# Substitutions in a nanobody designed against a bacterial HTH protein

The target is a bacterial HTH cro/C1-type domain-containing protein.

Target sequence: MSSEKDHRIVCTLDAVLAARGMTLTELSERTGLTMANLSILKTGKARAVRFTTLTAICEALGCQPGDLFAID

Starting nanobody, numbered sequentially along the chain: QVQLVESGGGMVQPGGSLRLSCAASGFTFSSYLMSWVRRAPGKGPEWVSDIGFSGSYKYYADSVKGRFTISRDNAKNTLYLQMNSLKPEDTALYYCVKIRVSKGIPTESWGQGTQVTVSS

Predicted starting complex, target first:
């Protein structure tokens, strides 16, 4: 597996969910995103996120995109 | 200083309607998730409804779905809750809440509440 495909982006969705007292299932219901898609994002396995997906997540959680991601 | 002032509460009979308002000041209203939370006598707070920044994303507790409608007017810095088909169990003090999560830290600002009483 090529190291060129690795990224250094850390997803902090878990921390934001905990701060809101919200489960991944509840976020799935609010956003209409599948549990599989949210889990891939939460575990850092996503290679890309659509801006429309970010909008839905941020509107559901009351956060900004910068609250969901950092770089290591 | 953040200010949230609720109004529109009162006494109604079962099946009646009320429209709550929350006037917001001291912050950029359109940048925040807004929420209605209620507290019935002798009970802890119960979440009622959330509305996202734009007003397009609306969420409701199961107990109020189909009866209550949350909305916001970002030009007037005002949050609304239209309550229809009211029931005695809806009797509570209703709070307007501003919610933000920043760097994993939740912050909440609460108004003083407006009383809703549903009794025959």
């Amino acid at each position: 597996m090529s190291s060129e495909k690795d990224h250094r982006i850390v997803c902090t969705l878990d921390a934001v969910l905990a701060a809101r007292g919200m489960t991944l299932t509840e976020l799935s219901e609010r956003t209409g995103l599948t549990m599989a898609n949210l889990s891939i994002l939460k575990t850092g396995k996503a290679r890309a996120v659509r801006f429309t997906t970010l909008t839905a997540i941020c509107e559901a959680l009351g956060c900004q995109p910068g609250d969901l991601f950092a770089i290591d | 200083q953040v200010q949230l002032v609720e109004s529109g509460g009162g006494m109604v009979q079962p099946g009646g309607s009320l429209r709550l308002s929350c006037a917001a000041s001291g912050f950029t209203f359109s940048s925040y998730l807004m929420s209605w939370v209620r507290r019935a006598p002798g009970k802890g707070p119960e979440w009622v409804s959330d509305i996202g920044f734009s007003g397009s994303y609306k969420y409701y507790a199961d107990s109020v779905k189909g009866r209550f409608t949350i909305s916001r007017d970002n030009a007037k810095n005002t949050l609304y809750l239209q309550m229809n088909s009211l029931k005695p169990e809806d009797t509570a003090l209703y709070y307007c809440v501003k919610i933000r999560v920043s760097k994993g830290i939740p912050t909440e600002s609460w108004g003083q509440g407006t009383q809703v009483t549903v009794s025959s």

Every structure here is predicted, and every effect on binding is a computer model's judgment of the interface, not a measurement.

1. V101I, in the binder's CDR3 loop, is predicted to be harmless, ranking about level with the starting design. Val101 rests against the target's helical residues Val16, Ala19 and Arg20, and its backbone hydrogen-bonds to that of target Gly62. Isoleucine loses the hydrogen bond but keeps all three packing partners, which suggests that a slightly larger branched side chain serves equally well. The starting design remains the best so far.

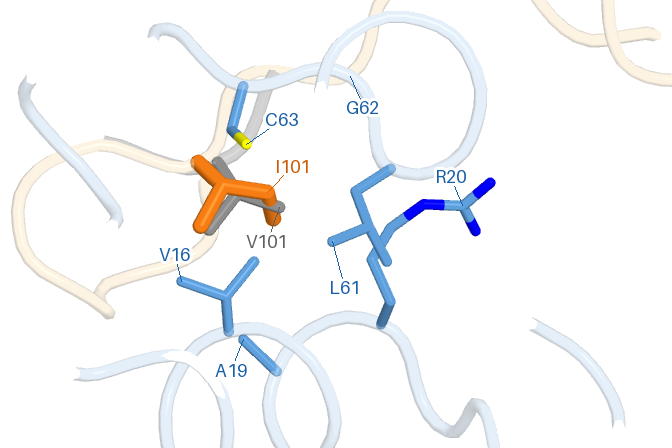
V101I beside target Val16, Ala19, Arg20 and Gly62, with the old side chain gray, the new one orange and the target's residues blue. Here and below, any dashes link polar atoms that lie close in one sampled model; the discussion ignores those that don't recur across predictions.

2. I99V, also in CDR3, leaves the design about as likely to bind, by the model. Ile99 lies against target Arg20, and valine, one carbon smaller, does the same. That extra carbon apparently contributes little, and the substitution is not kept.

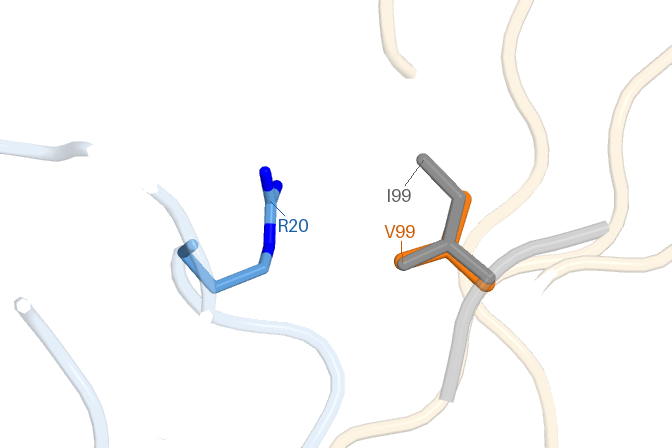
I99V beside target Arg20.

3. D50Y, in CDR2, is disfavored by the calculation. The binder's Asp50 forms salt bridges with two target arginines, Arg20 and Arg30. With tyrosine there, the model cannot place the binder reliably. The likely cost is the loss of a negative charge between two positive ones, although the bulk of the ring may also matter.

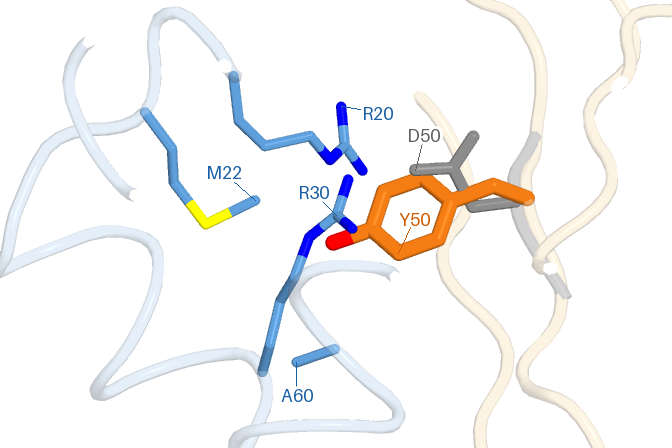
D50Y laid onto the earlier design's pose, with target Arg20, Met22, Arg30 and Ala60.

4. Y59R, in CDR2, is predicted to be harmful. The binder's Tyr59 leans on target Arg30 and Ala60, whereas the variant has no dependable docked structure. An aromatic ring offers a flat, uncharged surface to an arginine. Replacing it with another arginine plausibly removes that surface and brings two positive charges together.

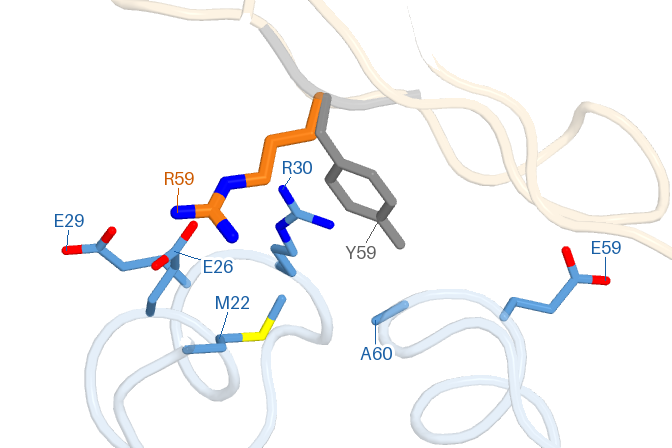
Y59R laid onto the earlier design's pose, near target Glu26, Arg30, Glu59 and Ala60.

5. V101S makes the design less likely to bind, by the model. Valine supplies a nonpolar surface to target Val16, Ala19 and Arg20, and serine is both smaller and polar. The new complex is too uncertain to read contacts from, but the contrast with isoleucine suggests that this patch needs hydrophobic packing.

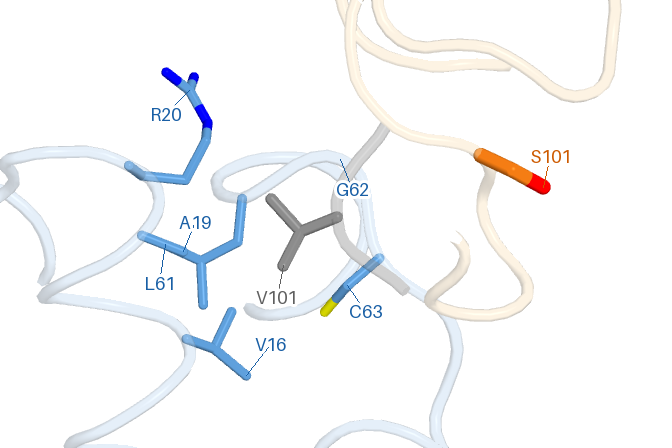
V101S laid onto the earlier design's pose, near target Val16, Ala19, Arg20 and Gly62.

6. G52F, in CDR2, is disfavored by the calculation. The binder's Gly52 only grazes target Glu59, and no trustworthy arrangement emerges for the phenylalanine variant. Glycine can matter because it takes up so little room and allows unusual backbone angles. A large ring here may crowd the target or distort the loop.

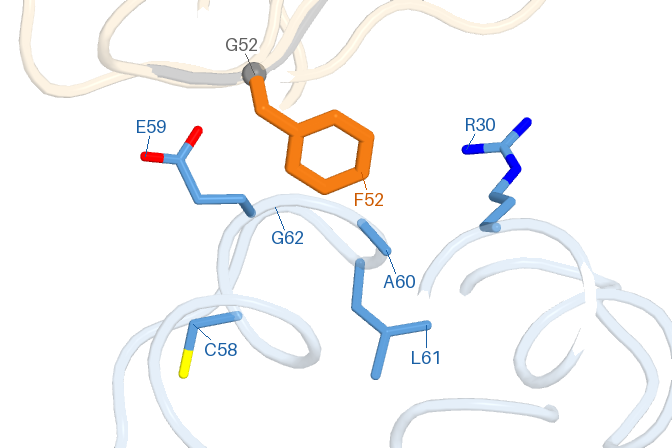
G52F laid onto the earlier design's pose, near target Arg30, Glu59, Ala60 and Gly62.

7. Y59D is predicted to be harmful. An aspartate might seem a natural partner for target Arg30, but it replaces the tyrosine ring that covers both Arg30 and Ala60, and the binder's placement becomes uncertain. A possible charge attraction does not appear to repay the lost packing.

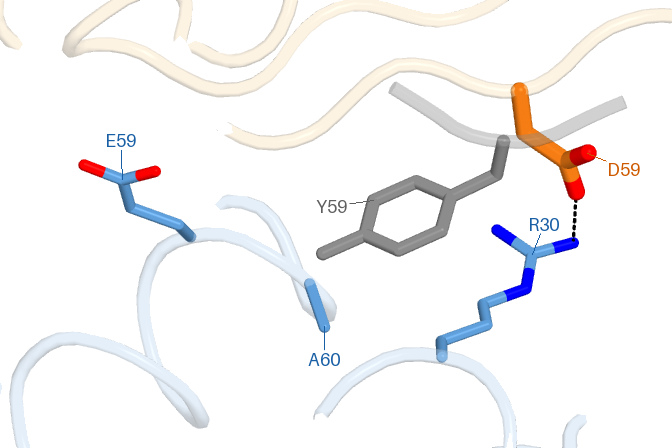
Y59D beside target Arg30, Glu59 and Ala60.

8. With Y59E, binding is less likely, by the model. Glutamate carries the same charge as aspartate with one more carbon of reach, yet tyrosine's contacts with target Arg30 and Ala60 again give way to an unreliable complex. Since both positive and negative replacements fare poorly, the missing ring is the simplest shared explanation.

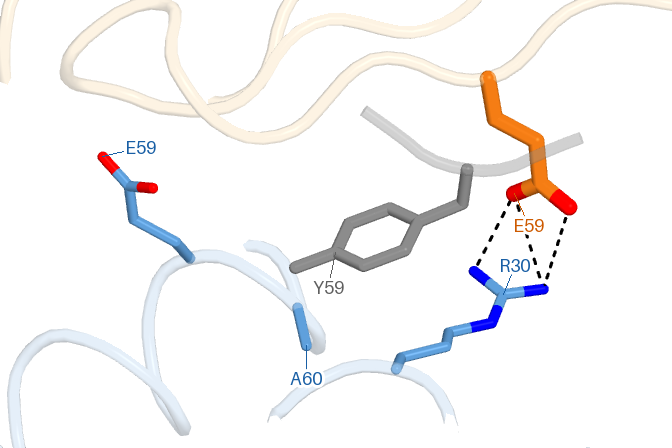
Y59E beside target Arg30, Glu59 and Ala60.

9. S102D, in CDR3, is disfavored by the calculation. The binder's Ser102 makes only glancing contact with target Asp67, and the model is unsure how the variant docks. Repulsion between two neighboring carboxylates is a reasonable inference. Even a position that contributes little can be sensitive to charge.

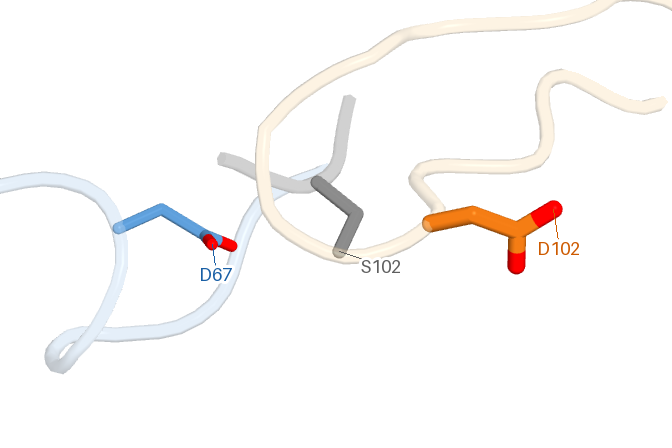
S102D laid onto the earlier design's pose, with target Asp67.

10. I99W is predicted to be harmless, with no clear gain. Tryptophan lies against target Arg20, as isoleucine does. Three hydrophobic side chains of quite different sizes now perform alike at this position, so more nonpolar surface seems to add nothing. The starting design is still the best so far.

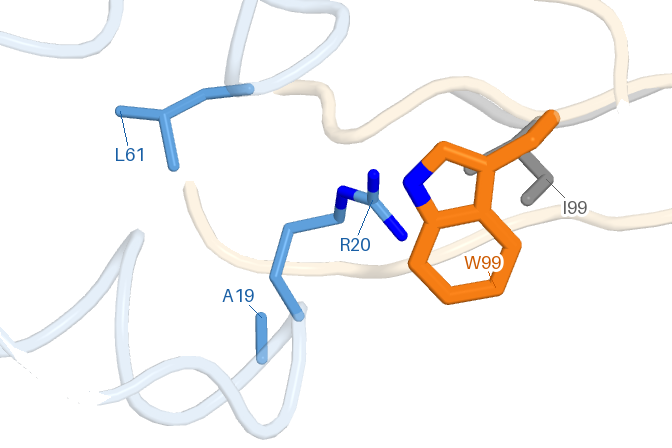
I99W beside target Ala19, Arg20 and Leu61.

11. P106L, in CDR3, is predicted to be helpful. Proline and leucine both rest on target Ala19, so the contacts alone do not explain the gain. Leucine may fit the helix surface more closely, or removing proline's rigid ring may let the loop settle differently. This variant becomes the best design so far, and Leu106 is carried forward.

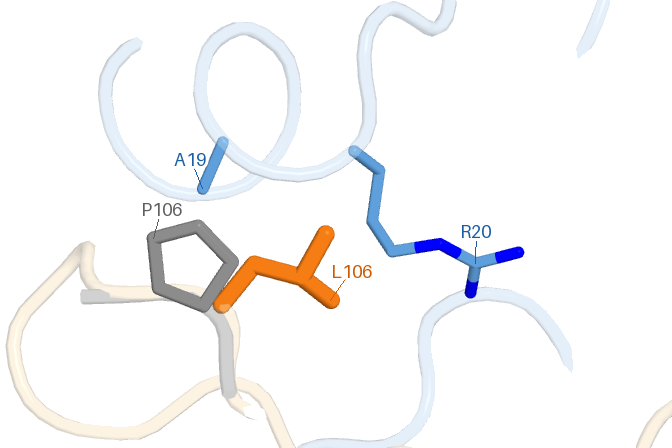
P106L beside target Ala19 and Arg20.

12. F53Q, made in CDR2 of the Leu106 design, is favored by the calculation. Phe53 spreads over target Cys58, Glu59, Gly62 and Cys63, and its backbone hydrogen-bonds to Glu59. Glutamine keeps that bond and the packing against Glu59, gives up the other packing, and adds a hydrogen bond to the backbone of Cys63. Elsewhere, the binder's Lys103 loses its backbone hydrogen bond to target Asp67. Loops often leave backbone groups free to pair, which may be why an amide suits the target's loop around Cys63 better than a ring does. The best design so far now carries P106L and F53Q.

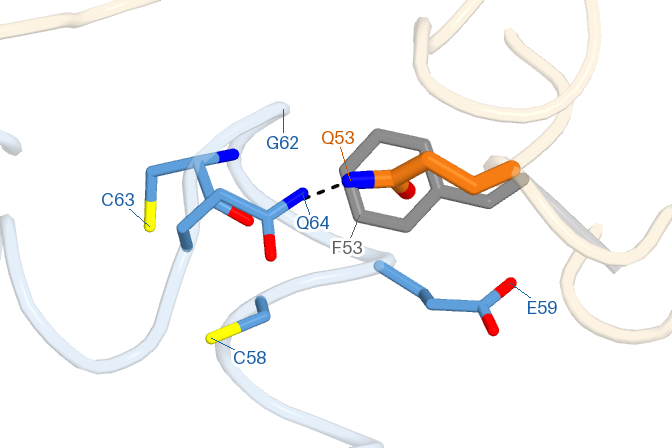
F53Q beside target Cys58, Glu59, Gly62, Cys63 and Gln64.

13. Y59N is far less likely to bind than the best design so far, by the model. Tyrosine's packing against target Arg30 and Ala60 is replaced by a complex too uncertain to interpret. Asparagine is neutral, so charge cannot explain every loss at this position, and the case for the ring itself grows stronger.

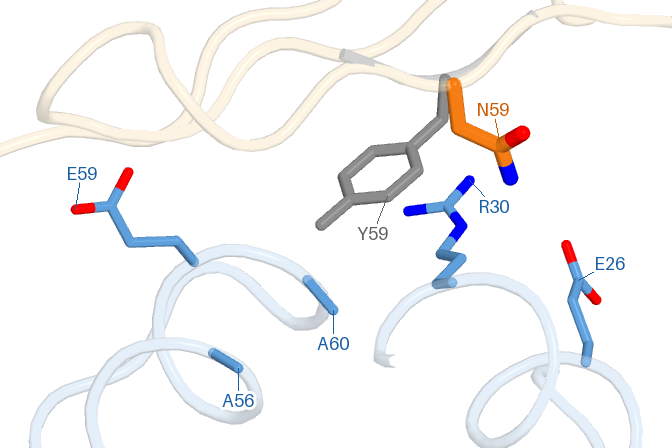
Y59N laid onto the earlier design's pose, near target Arg30, Glu59 and Ala60.

14. I99E is strongly disfavored by the calculation. Where isoleucine simply touches target Arg20, glutamate forms a salt bridge with it, an attractive contact that does not account for the result. The binder's Asp50 already pairs with that arginine, so a second acid may concentrate too much negative charge, or cost too much to strip of water. A new salt bridge need not improve the interface as a whole.

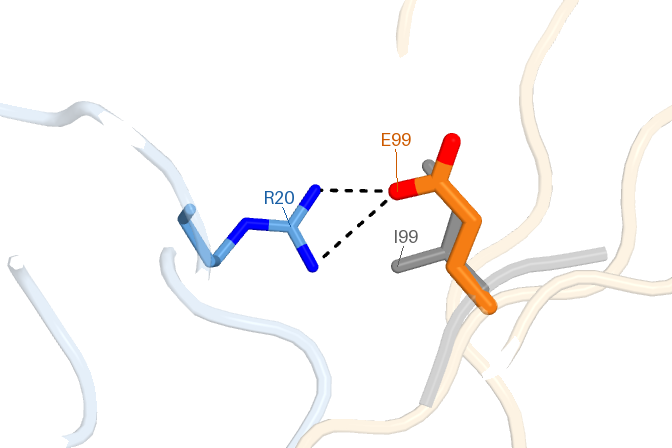
I99E beside target Arg20.

15. Y59R, this time on the design carrying Gln53 and Leu106, is predicted to be very harmful. Once more the ring that meets target Arg30 and Ala60 is removed, and the model finds no convincing placement. The gains elsewhere do not seem to make Tyr59 dispensable.

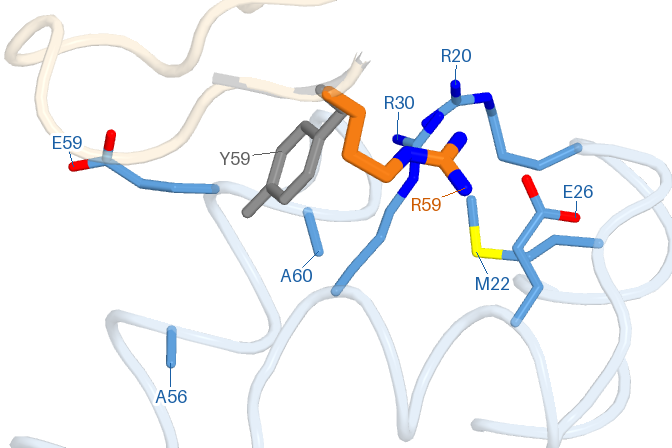
Y59R laid onto the earlier design's pose, near target Arg20, Glu26, Arg30 and Ala60.

16. S54I, in CDR2, makes binding much less likely, by the model. The binder's Ser54 hydrogen-bonds to target Glu59 through both its backbone and its hydroxyl. The variant's contacts cannot be assigned with confidence, but isoleucine has no hydroxyl and would put a bulky nonpolar group beside a carboxylate. It probably disrupts a close polar fit.

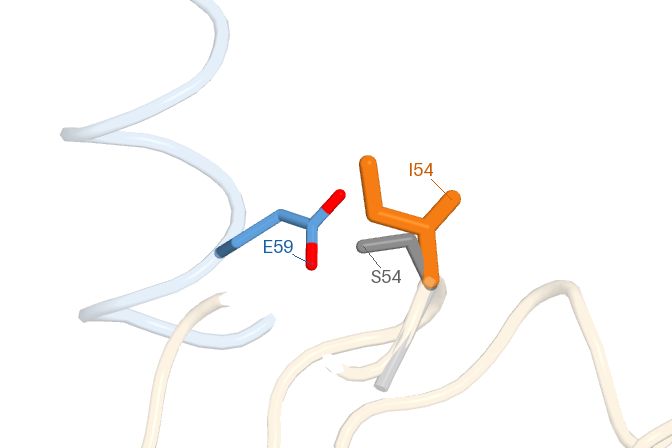
S54I laid onto the earlier design's pose, with target Glu59.

17. I99S is favored by the calculation. Serine replaces isoleucine's packing against target Arg20 with a hydrogen bond, and several other contacts shift. The binder's Lys103 regains its backbone bond to target Asp67, and its Leu106 now reaches Arg20. In exchange, the binder's Asp50 loses its salt bridge to Arg20, and its Arg100 loses both packing against target Gln64 and a salt bridge to Asp67. A small, neutral, polar residue may suit Arg20 better than the hydrophobic or acidic alternatives, though the gain could also come from the wider rearrangement. Ser99 joins Gln53 and Leu106 in the best design so far.

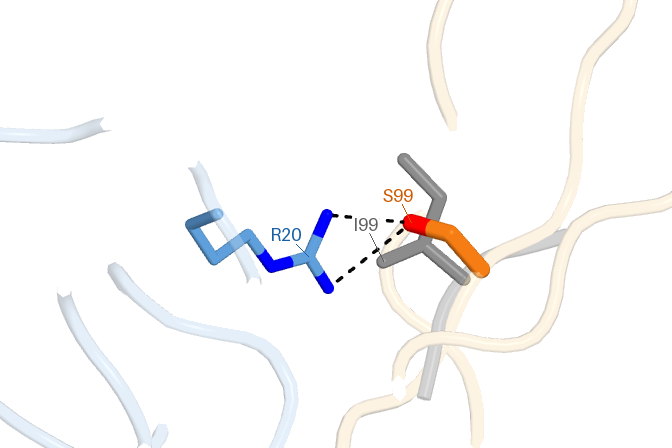
I99S beside target Arg20.

18. V101M is predicted to be very harmful. Methionine keeps valine's contacts with target Val16 and Ala19 and the backbone bond to Gly62, but touches Cys63 in place of Arg20. Isoleucine, in the starting design, loses the Gly62 bond and keeps Arg20 at no apparent cost. Together these results suggest that a compact, branched shape against the helix matters more than that hydrogen bond or hydrophobicity alone.

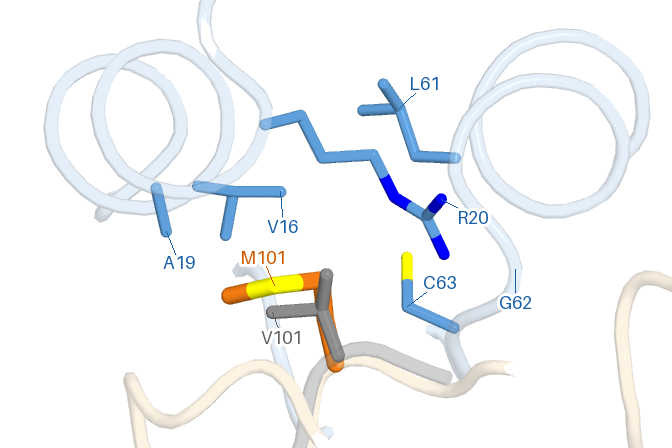
V101M beside target Val16, Ala19, Arg20, Gly62 and Cys63.

19. Q53D is disfavored by the calculation. Glutamine's hydrogen bonds to target Glu59 and Cys63 disappear, along with its packing, and aspartate leaves a negative charge close to Glu59. The binder's neighboring Ser54 also loses its backbone bond to that glutamate. Repulsion between the two acids probably unsettles this stretch of CDR2, and Gln53 stays.

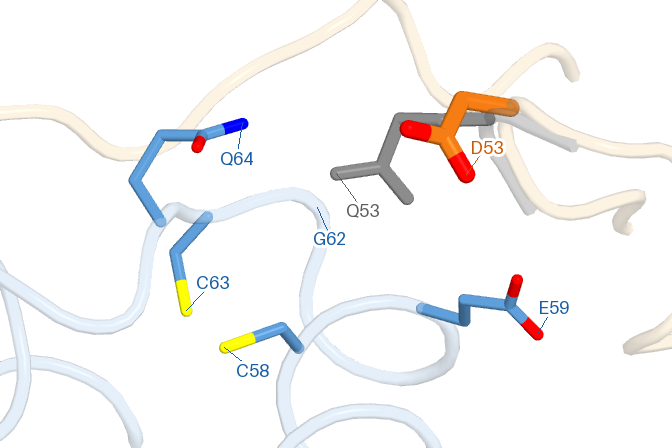
Q53D beside target Cys58, Glu59, Gly62, Cys63 and Gln64.

The best design overall is variant 17, which combines F53Q, I99S and P106L. By the model, it is far more likely to bind than the starting design, and its interface is predicted with confidence.

Final sequence: QVQLVESGGGMVQPGGSLRLSCAASGFTFSSYLMSWVRRAPGKGPEWVSDIGQSGSYKYYADSVKGRFTISRDNAKNTLYLQMNSLKPEDTALYYCVKSRVSKGILTESWGQGTQVTVSS

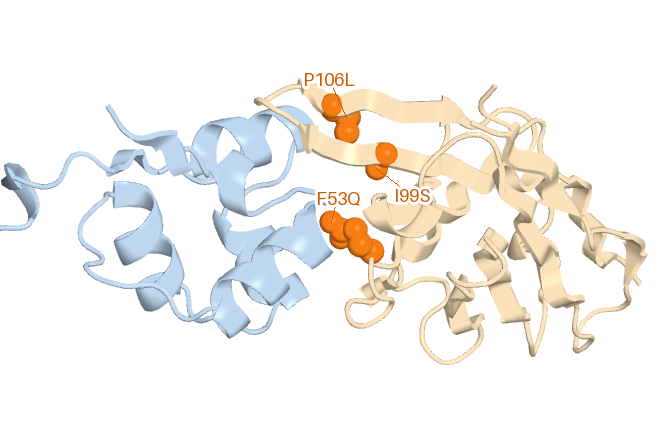
The whole final complex, with the target pale blue, the binder pale orange and the side chains of Gln53, Ser99 and Leu106 as orange spheres.

Against this target, the predictions favor neutral hydrogen-bonding residues facing Glu59 and the loop that follows it. The binder's Gln53 and Ser54 both hold target Glu59, and Gln53 also reaches the backbone of Cys63. Around target Arg30, they favor keeping the binder's acidic Asp50 and aromatic Tyr59. The binder's Tyr57 also meets target Arg30, Glu59 and Ala60, and its Leu33 rests on Gly62, although no variant tests either position.

Along the target helix bearing Val16, Ala19 and Arg20, the predictions favor a compact, branched hydrophobic residue at binder position 101, leucine over proline at 106, and a small, uncharged serine at 99. They disfavor acids at binder positions 53 and 102, which face acidic target residues, and glutamate at 99 despite its salt bridge. They also argue against bulky side chains at 50, 52 and 54, serine or methionine at 101, and trading the ring of Tyr59 for a charged or small polar group.